Editing a minibinder against a bacterial response regulatory domain-containing protein

The target was a bacterial response regulatory domain-containing protein: MIVDDSSMLLNYLEGAFAKYQERFQVVFAKDGMEAIEVIKSRDITLLVTDLQMPRIDGLGLLAYVNKYHPSIPCIVMSAHGTPAIIENLQSDILQFIEKPFTADALAKAITDALEKDKTEGSITGISIGNFLQMIELEQKTCLCEVASSGNPKGFFYFNGGELHHAVYGDLKGEEAAIKMIQIDNPTISFRKVPDRPIPRRINRELTGLLLEAMKQKDEA

The minibinder began as: GLVERLRRFAARLIRHPEQIDPFEGARELAELTRGFRAAGPEAYREFLPIKYILQQLLLDRYRNR

Every structure here was modelled, so take each effect on binding as a prediction rather than a measurement.

1. The first mutant put L48Y+Q56A+R63Q into the starting design, our current lead. In the binder's third helix, L48 had rested against target E136 and Q139, Q56 had hydrogen-bonded to target Q133, and R63 had leaned on target M214. Computed for this trio: far weaker binding. No reliable pose emerged, so the loss could not be traced to any one edit.

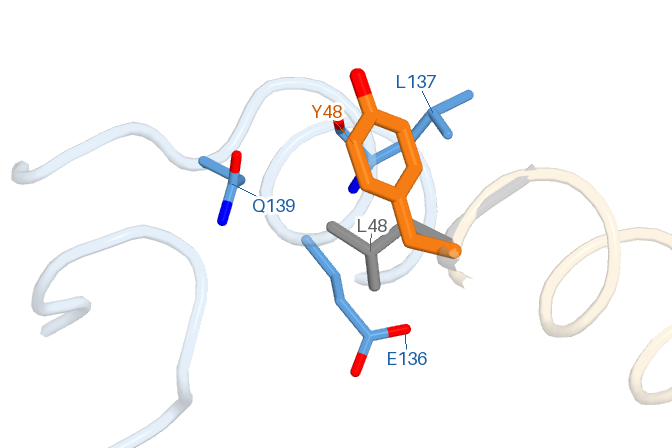
L48Y overlaid on the earlier pose, with the old side chain gray, the new one orange, and target E136, L137 and Q139 blue. Only one of the repeated predictions is pictured each time, with dashes for its possible hydrogen bonds; only those that persist from model to model count as bonds in the text.

2. Next came A30H+R37H+L48Q. In the second helix, A30 had touched target E205, and R37 had formed salt bridges with target E162 and E205; L48 had met target E136 and Q139. This mutant's predicted affinity sank far below the current lead's. Again the binder could not be placed confidently. Giving up arginine's charge beside two glutamates may have contributed.

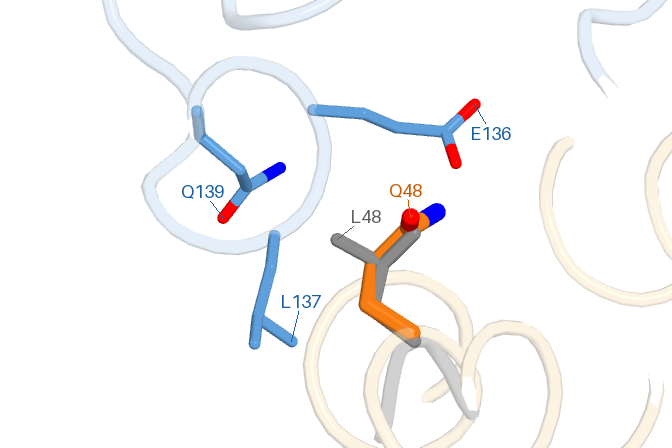
L48Q overlaid on the earlier pose, beside target E136, L137 and Q139.

3. G35A added a methyl group at a second-helix position with no lasting target contact. The likely effect was that modelled binding got neither stronger nor weaker. Alanine made no lasting contact either, and although it generally suits helices better than glycine, the edit was left behind.

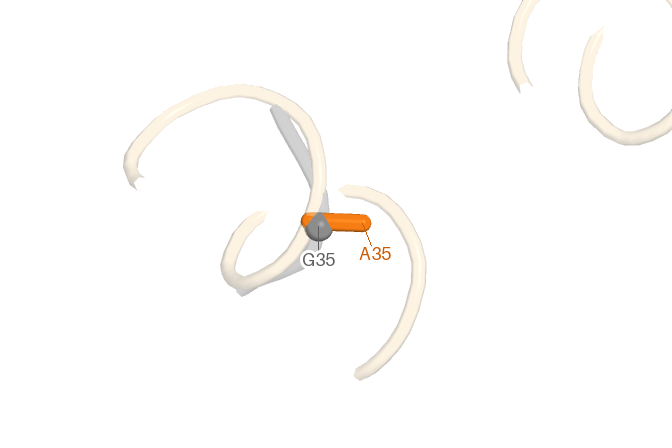
G35A, with no target residue near enough to draw.

4. Q55T shortened a third-helix residue that had hydrogen-bonded to target Q133 and T207, including the latter's backbone, and lain against both and L210. Computed for Q55T: tighter binding, making this the current lead. The binder shifted, with threonine still touching Q133 and bonding to T207. Binder Q56 gained a hydrogen bond to target N130, while binder A26 eased off T207. Perhaps the shorter side chain let the helix settle more comfortably.

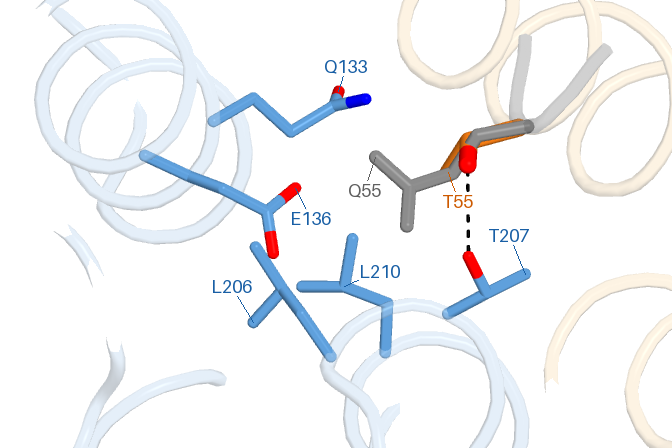
Q55T among target Q133, E136, L206, T207 and L210.

5. K51R replaced a third-helix lysine that had formed salt bridges with target E136 and E205. The mutant's predicted affinity fell far below the current lead's. Arginine kept both bridges, but the pose moved, parting binder T55 from target Q133 and binder Q56 from target N130. Its broader head may have fitted poorly despite the matching charge.

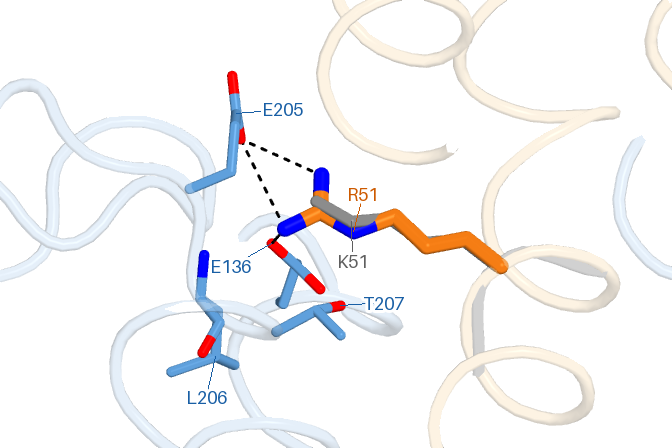
K51R near target E136, E205, L206 and T207, with the old binder overlaid on the new pose.

6. A30H, now alone, enlarged the alanine that had sat against target E205. The expected effect was that binding got weaker. Histidine touched the same glutamate, so the contacts left the loss unexplained, though a ring may have been awkward where a methyl had fitted.

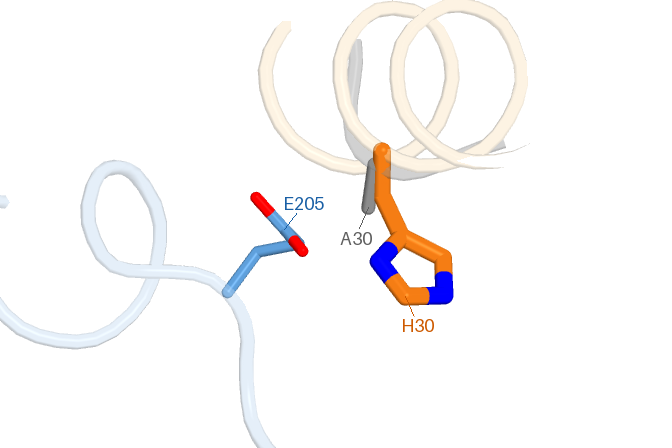
A30H beside target E205.

7. A26D put a charge on the second helix, where alanine had only grazed target T207, G208 and L211. Computed for A26D: essentially unaltered binding, so alanine stayed. In a shifted pose, aspartate hydrogen-bonded to the G208 backbone and pressed against L211. The cost of stripping water from a carboxylate may have cancelled that gain.

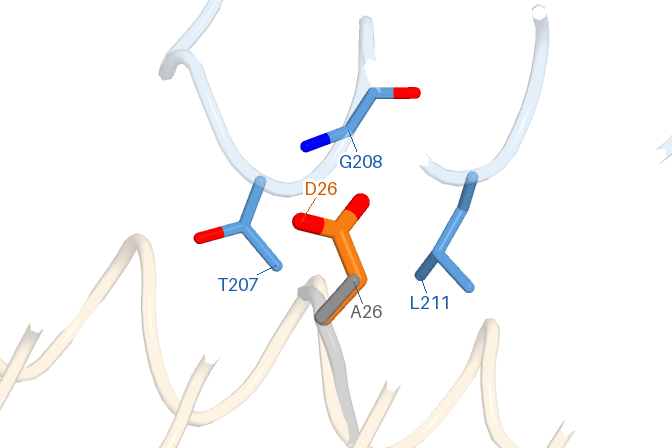
A26D with target T207, G208 and L211.

8. L48F swapped in an aromatic ring for the leucine that by now nestled against target E136, L137 and Q139. This mutant's modelled affinity dropped far below the current lead's. Phenylalanine lost L137, and the binder moved: its A26 regained target T207, but its T55 left target Q133 and its Q56 left target N130. The site seemed to favor leucine's size and shape, consistent with the earlier mutants carrying tyrosine or glutamine here.

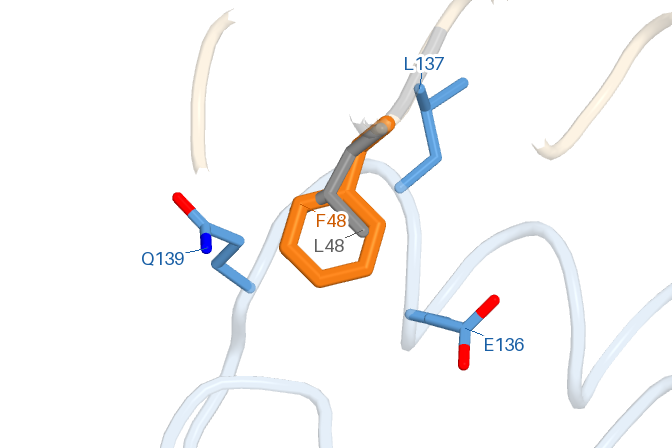
L48F near target E136, L137 and Q139, with the old binder overlaid on the new pose.

9. L59I moved the branch point of a third-helix side chain that had covered the target's hydrophobic L210, L211 and M214. The predicted effect was that binding got neither stronger nor weaker, and leucine remained. Isoleucine held only M214, while binder Y62 settled against target D218, possibly compensating.

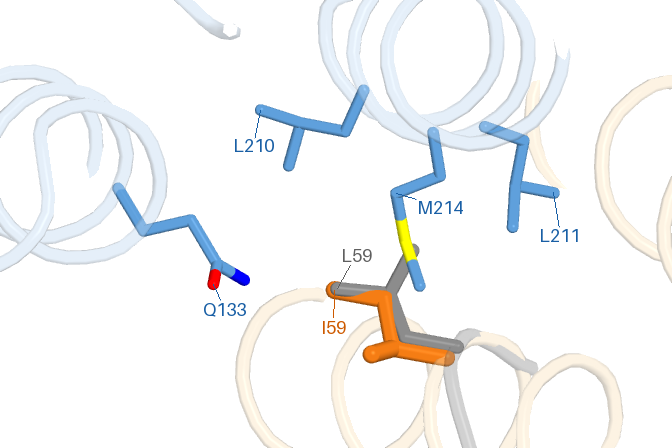
L59I with target Q133, L210, L211 and M214.

10. Q56N trimmed a methylene from the glutamine that had hydrogen-bonded to target N130 and Q133. Computed for Q56N: tighter binding, and it joined Q55T in the current lead. Yet asparagine merely brushed Q133, and binder T55 lost its packing there too. The contacts did not account for the gain.

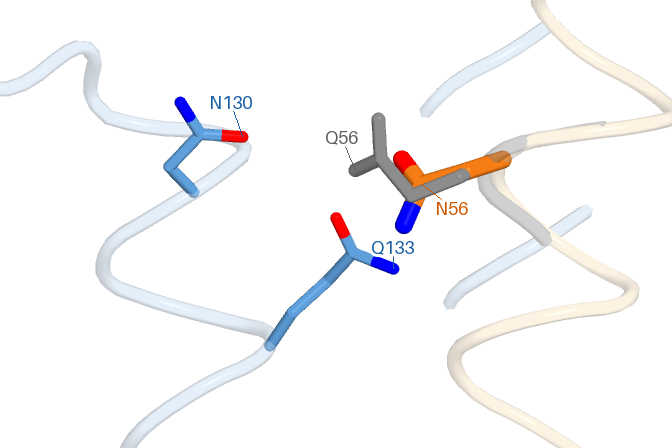
Q56N beside target N130 and Q133.

11. R63A cut back the arginine that had lain on target M214, late in the third helix. The mutant's predicted affinity sank below the current lead's. Alanine scarcely reached M214, and binder R37 lost its packing against target E162. Arginine's long hydrocarbon stem had probably provided useful cover for the methionine.

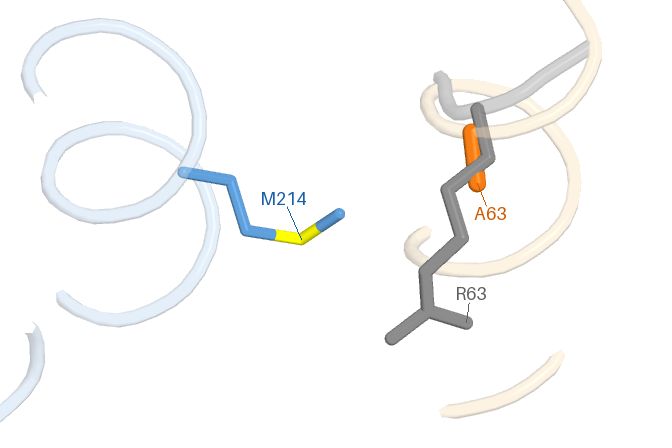
R63A beside target M214.

12. Y52R exchanged a third-helix tyrosine, which had rested on target Q133, for arginine. The expected effect was little change in binding, so tyrosine was kept. Arginine reached target Q133 and L137 as the pose shifted. Binder E46 formed a salt bridge with target K67 and binder P49 met target A63, while binder R37 lost packing on target E162. The added contacts apparently brought no net benefit.

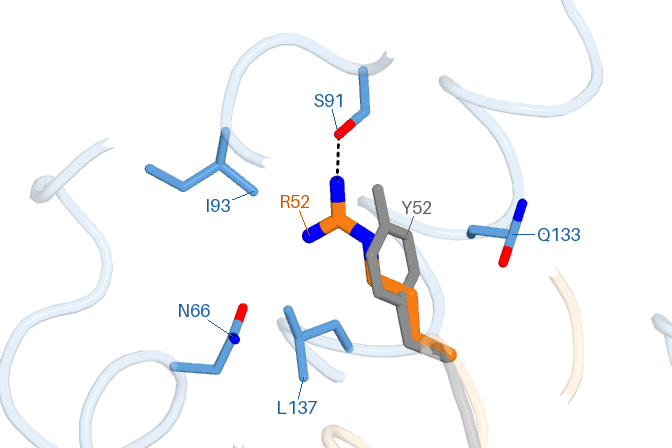
Y52R with target N66, S91, I93, Q133 and L137, the old binder overlaid on the new pose.

13. G1S+L32I+I53Q changed the binder's first residue and one each in its second and third helices, none in steady contact with the target. Computed for this set: tighter binding, and all three entered the current lead. The new residues also stayed clear of the interface, but binder A26 returned to target T207 and binder N56 hydrogen-bonded to target Q133. An indirect effect on how the helices sat was plausible, though no single edit could be credited.

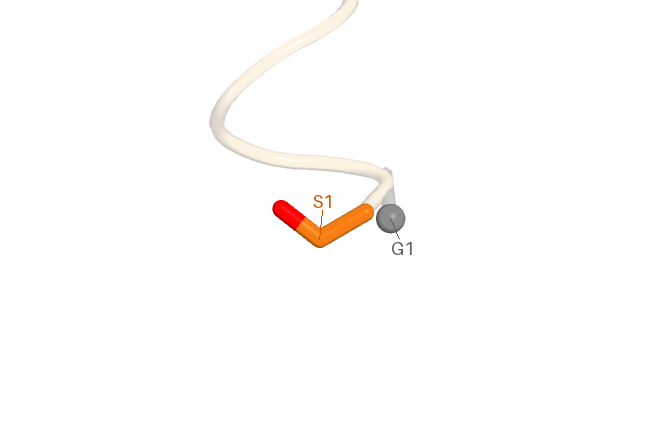
G1S, with no target residue within drawing range.

14. In L29F+Y52F+N56G, the second-helix leucine had contacted target T207, while the tyrosine had leaned on target Q133 and the asparagine had bonded to it. This mutant's computed affinity fell below the current lead's. F52 kept Q133, but F29 and G56 hardly reached their former partners. Binder A26 left T207, and binder R65 lost its salt bridge to target D218. Ring bulk at 29 or glycine's flexibility might have hurt, but neither was tested alone.

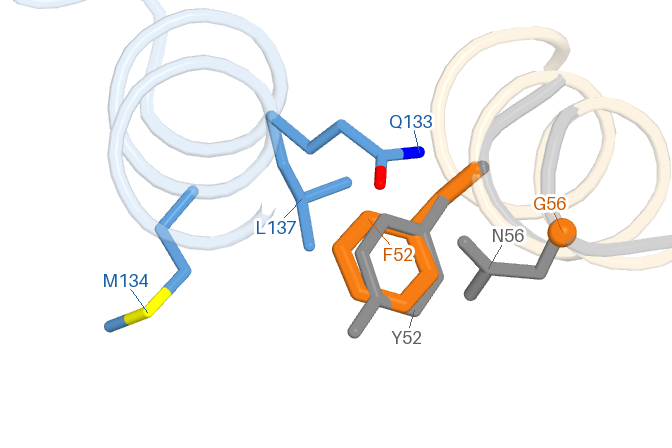
Y52F and N56G with target Q133, M134 and L137.

15. R45L replaced a third-helix arginine that had just skimmed target Q139. The predicted effect was that binding got weaker. Leucine made fuller contact with Q139, but binder A26 came away from target T207. A greasy side chain against a polar amide probably offered little in return.

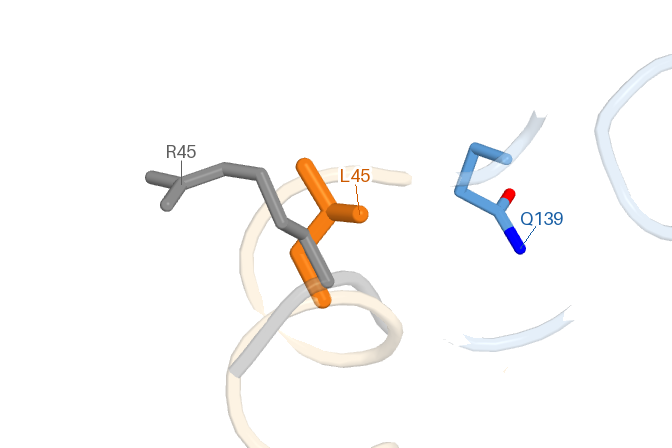
R45L beside target Q139.

16. Then came R37M+Y44R+Y62F. R37 had paired with target E162 and E205, and Y44 had touched target Q139. Y62 had spanned target L211, M214 and K215 while hydrogen-bonding to D218. The mutant's predicted affinity dropped below the current lead's. M37 had no stable partner, R44 only grazed Q139, and F62 kept its packing without the hydrogen bond; binder A26 also lost target T207. The missing polar interactions were plausible causes, though their shares could not be separated.

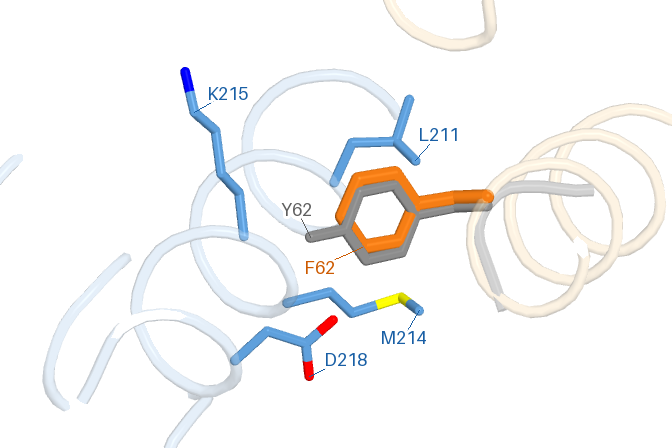
Y62F with target L211, M214, K215 and D218.

17. P49N removed a third-helix proline that had sat against target L137. The likely effect was that modelled binding stayed about level, and proline was retained. Asparagine made only glancing contact with L137, suggesting that this position contributed little.

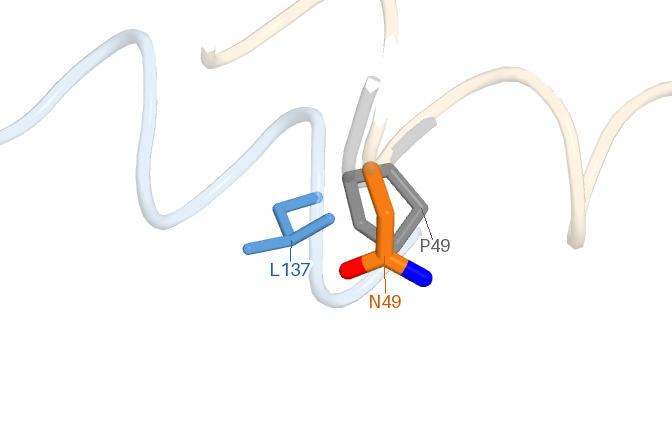
P49N beside target L137.

18. T55Y placed a large ring where threonine had touched and hydrogen-bonded to target T207. Computed for T55Y: far weaker binding. Tyrosine lay against target T207 and L210 without that bond. Binder K51 gained contact with T207 and binder Y52 bonded to target E136, but binder P22, A26 and P49 lost target L211, T207 and L137, respectively. The ring probably wedged the surfaces apart, in keeping with threonine's earlier advantage over the longer glutamine.

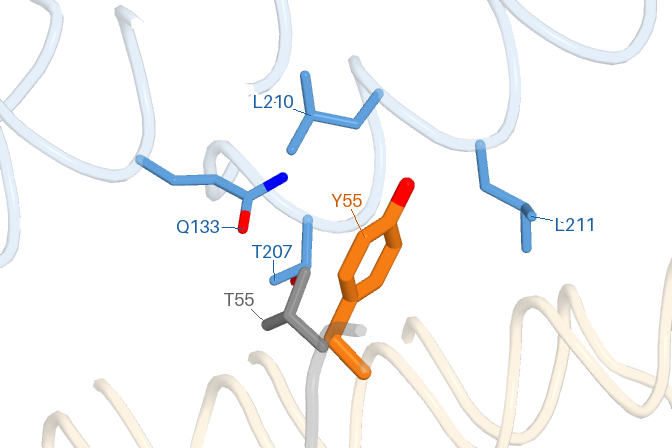
T55Y among target Q133, T207, L210 and L211.

The best design overall carried G1S+L32I+I53Q+Q55T+Q56N. It had a confidently modelled interface and was predicted to bind far better than the start: SLVERLRRFAARLIRHPEQIDPFEGARELAEITRGFRAAGPEAYREFLPIKYQLTNLLLDRYRNR

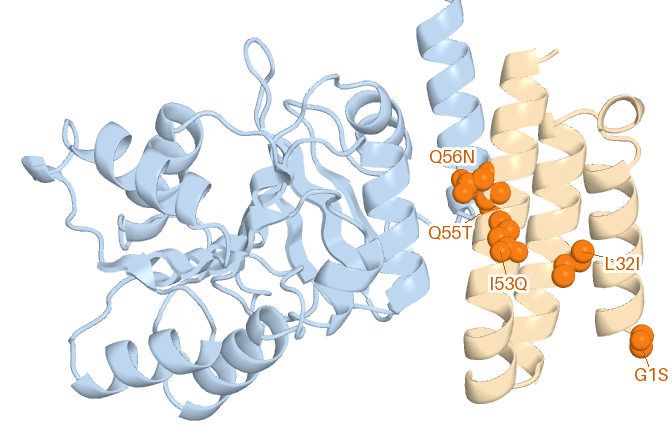
The final complex, with the target pale blue, the binder pale orange and the changed side chains as orange spheres.

So what did this target want? At its acidic E136, E162 and E205, the predictions favored positive partners, arginine at binder position 37 and specifically lysine at 51, with a small alanine at 30. Around target Q133 and T207, they favored short polar side chains, threonine at 55 and asparagine at 56. Leucine at 48 suited the surface formed by target E136, L137 and Q139.

The target's hydrophobic L210, L211 and M214 were covered by binder P22, F23, L59, Y62 and the long stem of R63, with binder Y62 and R65 also engaging target D218. Binder positions 26, 49, 52 and 59 each tolerated a substitution, and a set of edits outside the interface helped. The predictions argued against aromatic rings at 30, 48 and 55, arginine at 51, leucine at 45 and alanine at 63. On the whole, they favored side chains that fitted their sites over those that simply added contacts.